An aspartate flanked by serines sits on a helical face of the target, a DUF5082 domain-containing protein from Staphylococcus. The binder was a 116-residue nanobody, numbered here sequentially along its chain. All structures and binding outcomes were computed, and none was tested experimentally.

Target: MVDMSNKGELIKKRVELQNKKESVASDISDLKSKKERLEKAKQSAEQIKDDYQNQKNSYNNVEISESNWKGERRKDNDEKKEDLDDAIKQYGDKYKDIIDKFNDDISKLSKDISSLEDKLDGINNSIKALDQEIENA

Starting nanobody: QVQLVESGGGLVRTGGSLRLSCAASGSDVDPARRKWYRQAPGLQREWIATIGGAENNRYASSVEGRFTGSRENEETVYLYLNNLEPEDTAVYYCEVILEDSPTRYWGQGTQVTVSS

In silico complex, binder last:
């Protein structure tokens, strides 16, 4: 008697693996889409930071003449410049932190995508082996 | 933390249609990673759909062309079940995946029963 129940069980397992393959493939697609959106957001933040750095360089090239700036007016100007320098630094530091967070998130997504791609390869190999068993059954 | 409710199930005749709803909220919920599963008694849970937006919806081959997913907003997605057959009888679950954790959450599910 031919073992028809064994071939039927193999075919059922193949259907289950195909469903798992399709699910993992959909997860990979979603994570890649999210990664692409984050990469675009990071590029935008980098452009803003570069524009800010150019403005900061133009500001830092402003020199206060040593001519007759004396007394309270020179002190007031120096104090306002120091306050502005502090604000400029804080602004730049915030964008660096934002870009660092993007890099961290993108790196985590890359690791997750790679892990799922390894899982997909494993499922594909299992389906290939199972197809051979079904053919020989 | 994660509040998740599936609804919209019921009893329908062969060829009928239903709209299932999945409402999920929480600070860690990733709205782009909403998935539908179903499980009939005695069978393994089957992936049905992944809702990622209009262009990124994916469907299991067993339901493609009959089921359609959509996203209403960041908290709510729908699954439209069309041309239902008795083999579609199952409890339907919505799965939420947290951004920072491998933890997956399902609600209690919503029963779909398709009669001859």
């Amino acid at each position: 008697m031919v073992d028809m129940s064994n071939k039927g069980e193999l075919i059922k397992k193949r259907v289950e693996l195909q469903n798992k393959k399709e699910s993992v493939a959909s997860d990979i697609s979603d994570l890649k889409s999210k990664k692409e959106r984050l990469e675009k957001a990071k590029q935008s933040a980098e452009q803003i930071k570069d524009d800010y750095q150019n403005q900061k360089n133009s500001y830092n090239n402003v020199e206060i003449s040593e001519s007759n700036w004396k007394g309270e007016r020179r002190k007031d100007n120096d104090e306002k410049k120091e306050d502005l320098d502090d604000a400029i630094k804080q602004y730049g530091d915030k964008y660096k932190d934002i870009i660092d967070k993007f890099n961290d998130d993108i790196s985590k997504l890359s690791k997750d995508i790679s892990s799922l791609e390894d899982k997909l390869d494993g499922i594909n190999n299992s389906i290939k082996a199972l197809d051979q068993e079904i053919e020989n059954a | 933390q994660v509040q998740l409710v599936e609804s919209g199930g019921g009893l329908v005749r062969t060829g009928g249609s239903l709209r299932l709803s999945c409402a999920a909220s929480g600070s860690d919920v990733d709205p782009a990673r909403r998935k539908w599963y179903r499980q009939a008694p005695g069978l393994q849970r089957e992936w049905i759909a992944t809702i990622g937006g209009a262009e990124n919806n994916r469907y299991a081959s067993s339901v493609e062309g009959r089921f359609t997913g959509s996203r209403e907003n960041e908290e709510t997605v729908y699954l439209y079940l069309n041309n239902l057959e008795p083999e579609d009888t199952a409890v339907y679950y919505c799965e939420v995946i947290l951004e920072d954790s491998p933890t997956r959450y399902w609600g209690q599910g919503t029963q779909v029963t398709v009669s001859s």

That aspartate, target Asp27, began in a salt bridge with binder Lys35. Binder Trp47 lay against target Glu22, Ser23 and Ser26, while Glu99 in CDR3 paired with target Lys34.

The first step set D28T+P31D against the starting design, and predicted binding favored the variant. In CDR1, position 28 made no steady contact either way, while the new Asp31 grazed target Lys34, which proline had not. Binder Asn56 lost its hydrogen bond to target Ser33. An acid near lysine may have helped, though neither substitution was isolated. Both were carried forward.

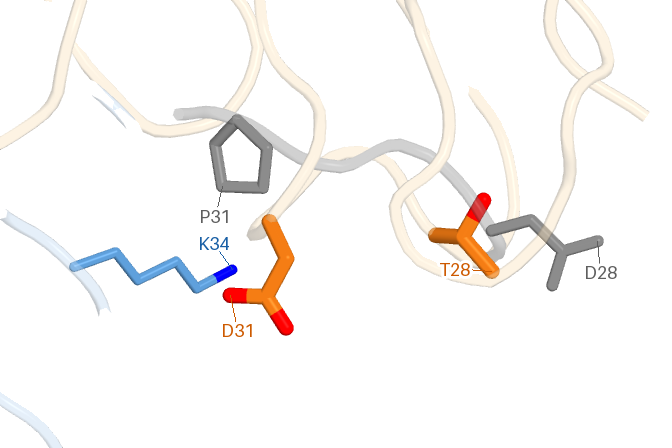
D28T+P31D near target Lys34, with old side chains gray, new ones orange and target residues blue. Each close-up shows one of several predicted models, with close polar atoms joined by dashes; the text goes by what most predictions agree on, which may be fewer bonds.

Flagging R58D+E99T: predicted to be far looser than the best design so far. Binder Arg58 had rested on target Ser26 and hydrogen-bonded to Ser29, and Glu99 had bridged to target Lys34. The variant had no reliable pose. Losing that ion pair or adding an acid to an already acidic face could have been responsible.

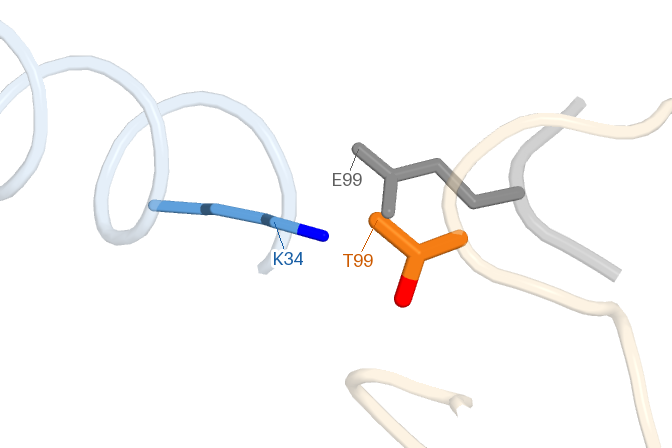
R58D+E99T overlaid on the earlier pose, with target Lys34.

Next to the best design so far, G52D+G53D was modeled to bind worse. Both CDR2 glycines had lightly touched target Asp30. The pose shifted, leaving Asp52 without steady contact and Asp53 brushing target Lys111. Repulsion from the target aspartate was a plausible cause.

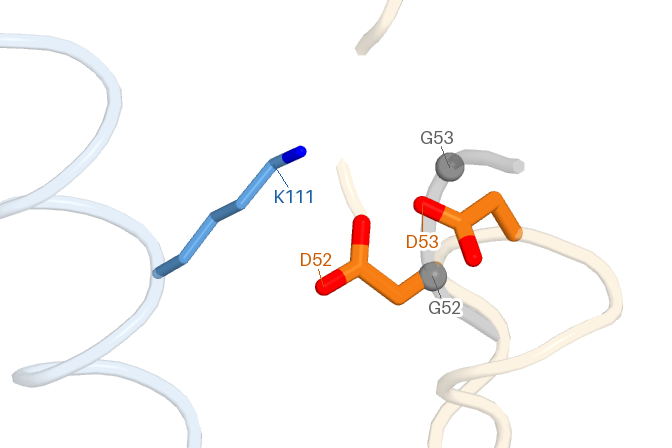
G52D+G53D in the new pose, with target Lys111.

With D31N+G52Y, the predicted complex was much looser, and the binder could not be placed with confidence. Asparagine removed the charge near target Lys34, and tyrosine put a large ring where glycine had skimmed target Asp30. Either could have contributed.

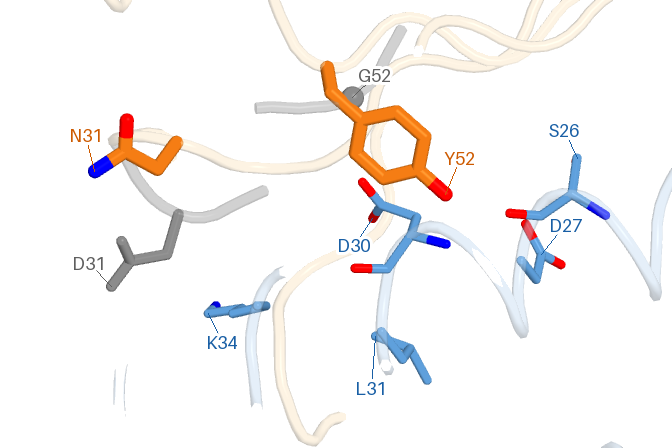
D31N+G52Y on the earlier pose, with target Asp27, Asp30 and Lys34.

The G53V+N56P variant bound less tightly in the model. Val53 lost glycine's light contacts with target Asp30 and Arg37. Pro56 only grazed target Asp30 and could not donate the hydrogen bond Asn56 had made to the backbone of target Ser29. Binder Glu55 also moved against target Asp30, bringing like charges together.

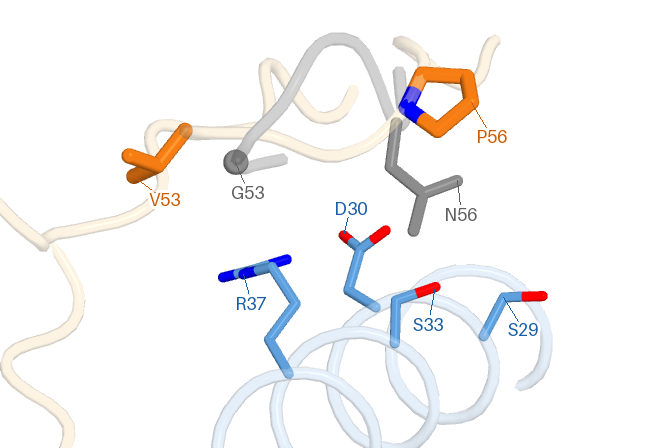
G53V+N56P with target Ser29, Asp30, Ser33 and Arg37.

Logged T50G+R58E. Predicted affinity fell sharply, and no dependable pose emerged. Glycine removed the CDR2 hydroxyl that had bonded to target Ser26, while glutamate replaced the arginine beside target Ser26 and Ser29. An acid at 58 was again suspect, but again had a companion.

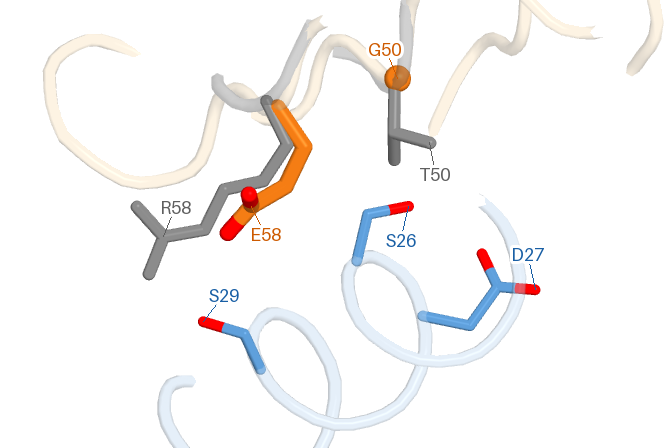
T50G+R58E on the earlier pose, with target Ser26, Asp27 and Ser29.

R33I+D100E versus the best design so far gave the latter a large predicted advantage. Binder Arg33 in CDR1 had formed a salt bridge with target Asp27, whereas Asp100 had only brushed target Lys108. The variant's placement was unresolved. Losing the bridge seemed a likelier cause than lengthening a peripheral acid.

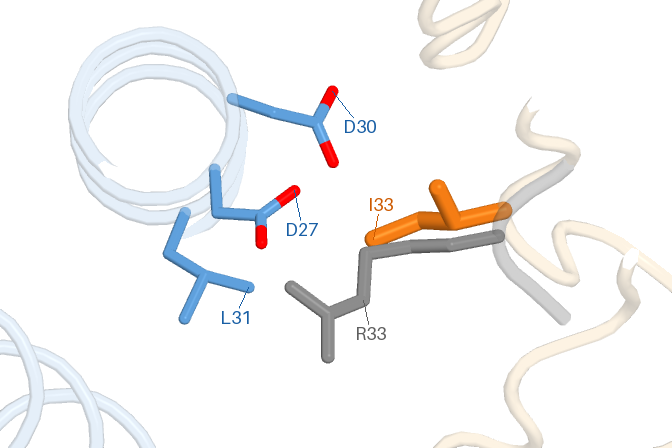
R33I on the earlier pose, with target Asp27, Asp30 and Leu31.

Flagging R33Y+G53D: expected to bind far more loosely, with no trustworthy pose. Tyrosine could not replace the charge paired with target Asp27, and Asp53 added an acid near target Asp30. Both plausibly worsened the charge match.

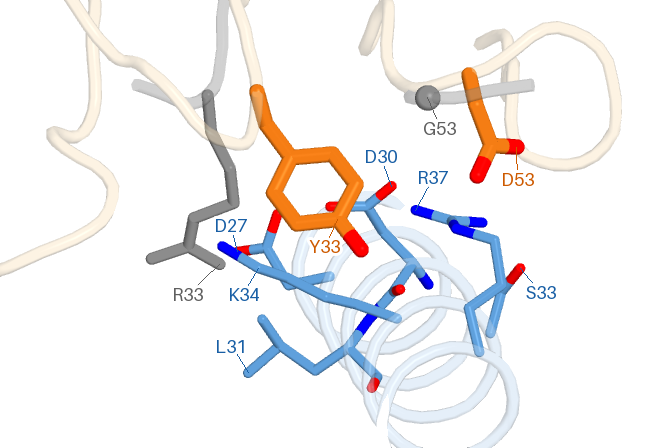
R33Y+G53D on the earlier pose, with target Asp27, Asp30 and Arg37.

Next to the best design so far, G52V was predicted to bind worse. Valine touched target Asp30 as lightly as glycine had, but binder Lys35 lost a hydrogen bond to target Ser23. Together with the aspartate and tyrosine variants, this suggested that position 52 needed glycine's small size or backbone freedom.

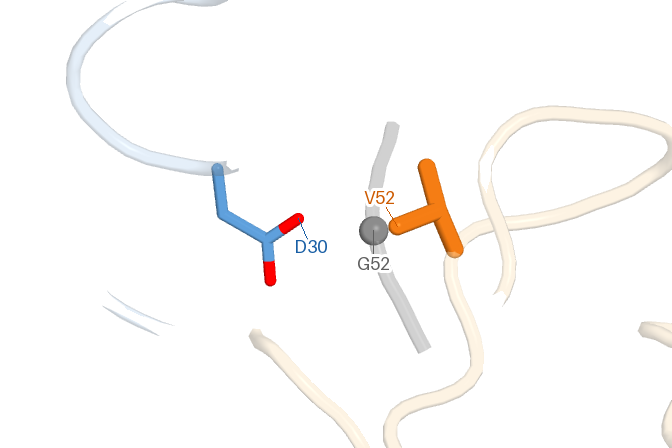
G52V beside target Asp30.

With E55G, the modeled complex was tighter. Neither residue at this CDR2 position contacted the target steadily, but binder Arg33 gained a salt bridge to target Asp30, and Lys35 settled against target Asp27. Removing a nearby negative charge or freeing the loop may have allowed this. E55G was carried forward.

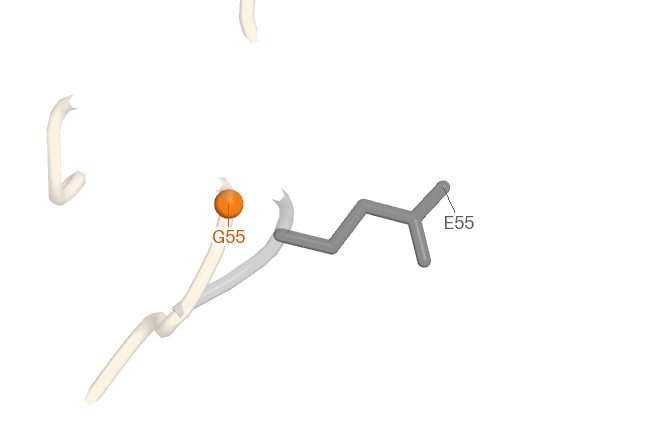
E55G, with no target residue close enough to draw.

The R33Y+N56H variant was computed to bind far less tightly and lacked a reliable pose. Tyrosine gave up what were now two salt bridges, to target Asp27 and Asp30. Histidine replaced the amide bonded to the backbone of target Ser29, and its share of the loss was unknown.

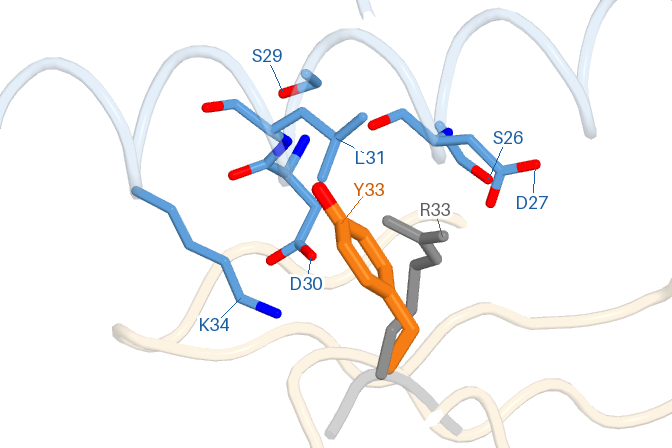
R33Y on the earlier pose, with target Asp27, Ser29 and Asp30.

Logged R58Q. Predicted affinity was about the same. Glutamine lay on target Ser26 as arginine had, although binder Lys35 no longer nestled against target Asp27. The positive charge at 58 appeared dispensable. The substitution was not kept.

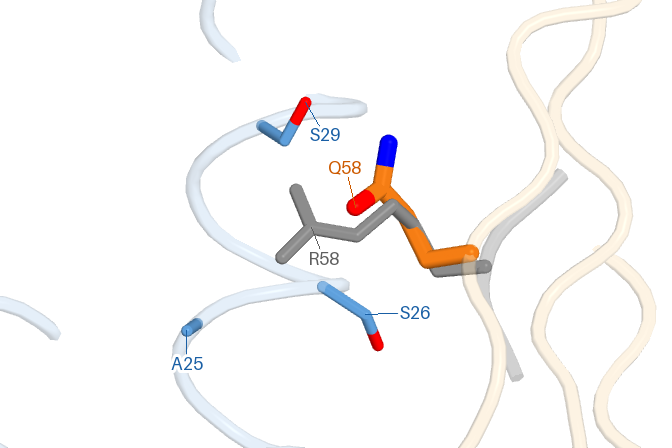
R58Q with target Ala25, Ser26 and Ser29.

R58S versus the best design so far was a predicted tie. Even serine maintained the contact with target Ser26, so length seemed unimportant too. The earlier losses involving 58 therefore more likely reflected the added acid or the companion substitutions. Arg58 stayed.

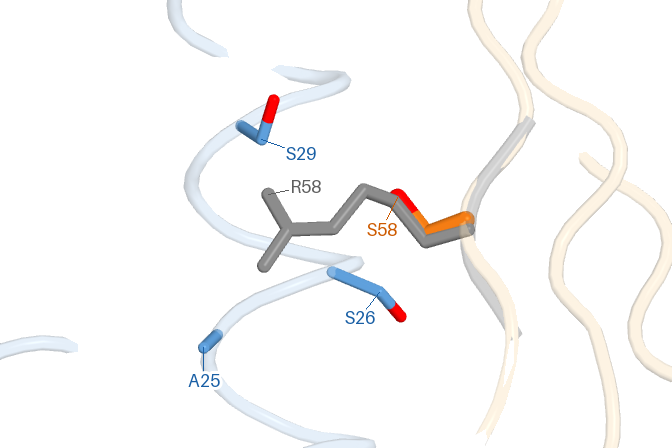
R58S with target Ala25, Ser26 and Ser29.

Flagging R33K+G53P: predicted to be much looser, with no credible placement. Lysine kept the charge but lacked the broad guanidinium group that had spanned target Asp27 and Asp30. Proline constrained a backbone that, as Gly53, had hydrogen-bonded to target Asp30. The pairing left open whether lysine alone would serve.

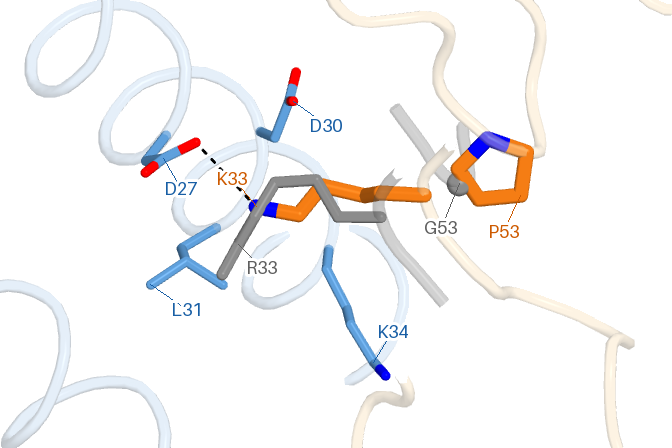
R33K+G53P with target Asp27, Asp30, Leu31 and Lys34.

Next to the best design so far, A54G+E99D was predicted to bind better. Ala54 had grazed target Asp30, Ser33 and Arg37, and glycine touched only the last. The shorter Asp99 kept the salt bridge to target Lys34, gave up contact with target Leu31 and no longer sat close to target Asp30. Reduced repulsion was a reasonable explanation, though added CDR2 flexibility could also have mattered. Both were carried forward.

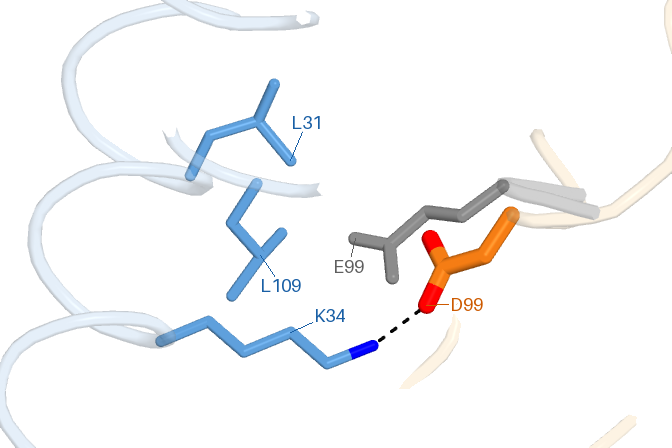
E99D with target Leu31, Lys34 and Leu109.

With N57P+P102L, the modeled complex was about as tight as before. Position 57 stayed off the target, while Leu102 in CDR3 newly brushed target Lys108 and Asp112. Binder Arg33 gained contact with target Leu31, and Asp100 a backbone hydrogen bond to target Lys108. Perhaps offsetting this, binder Asp31 lost a bridge to target Arg37, Gly53 and Asn56 each lost a hydrogen bond, and Asp99 approached target Asp30. Neither substitution was kept.

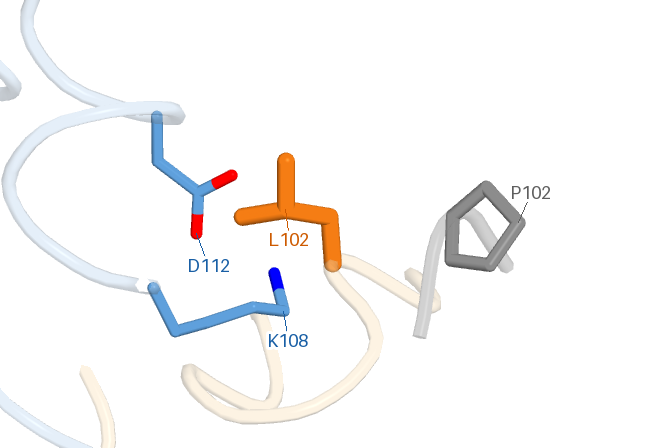
P102L in the new pose, with target Lys108 and Asp112.

The variant with P102L alone was expected to bind about as tightly as the best design so far. Leucine just reached target Asp112, a charged partner with little to offer a hydrocarbon side chain. Pro102 stayed.

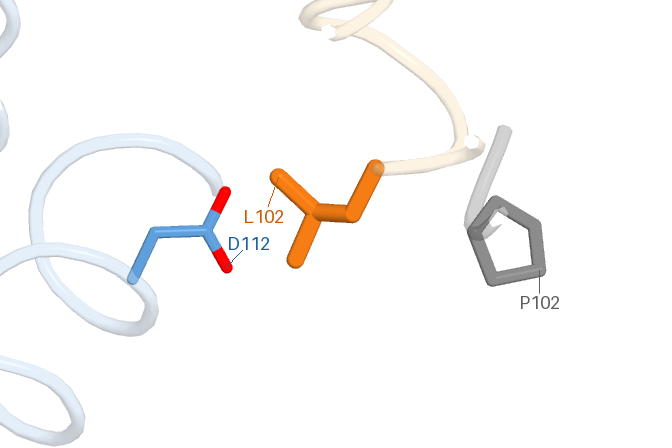
P102L beside target Asp112.

Logged D30S+P102L. Predicted affinity was essentially unchanged. Neither binder position made steady contact before or after, consistent with both lying outside the interface, and neither substitution was kept.

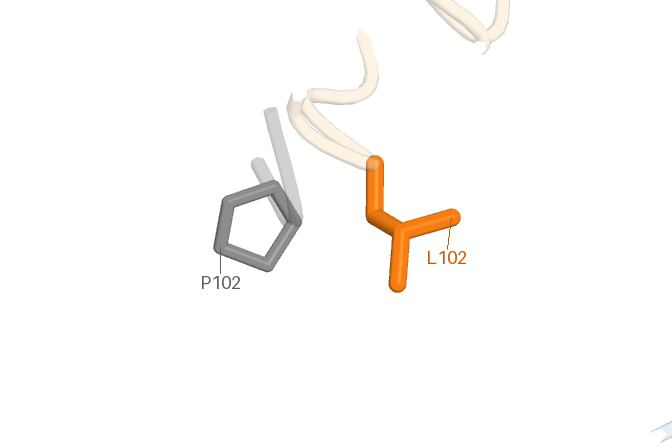
P102L, with no target residue close enough to draw.

The best design overall carried D28T+P31D+A54G+E55G+E99D. It was predicted to bind far better than the start, with moderate confidence in its interface.

Final nanobody: QVQLVESGGGLVRTGGSLRLSCAASGSTVDDARRKWYRQAPGLQREWIATIGGGGNNRYASSVEGRFTGSRENEETVYLYLNNLEPEDTAVYYCEVILDDSPTRYWGQGTQVTVSS

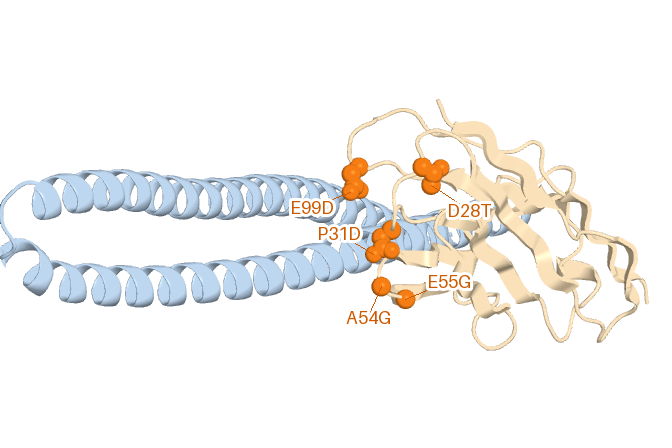
The final complex, with the target pale blue, the binder pale orange and side chains that differ from the start as orange spheres.

The predictions favored a binder that matched this helical face charge for charge. Binder Arg33 engaged target Asp27 and Asp30, and Lys35 joined it at Asp27. Binder Asp99 and Asp31 met target Lys34 and Arg37, respectively. Binder Thr50 and Asn56 supplied hydrogen bonds to target Ser26 and Ser29. The framework's Trp47 covered target Glu22, Ser23 and Ser26, supported by Ser61 and Gln44, though these three were never varied.

The models also favored a glycine-rich CDR2 from 52 to 55, while position 58 accepted neutral polar residues and leucine at 102 added nothing. They argued against side chains at 52 or 53, extra acids near target Asp27 and Asp30, and replacing Arg33. Of these warnings, only those about position 52 and the acid at 55 had support from single substitutions.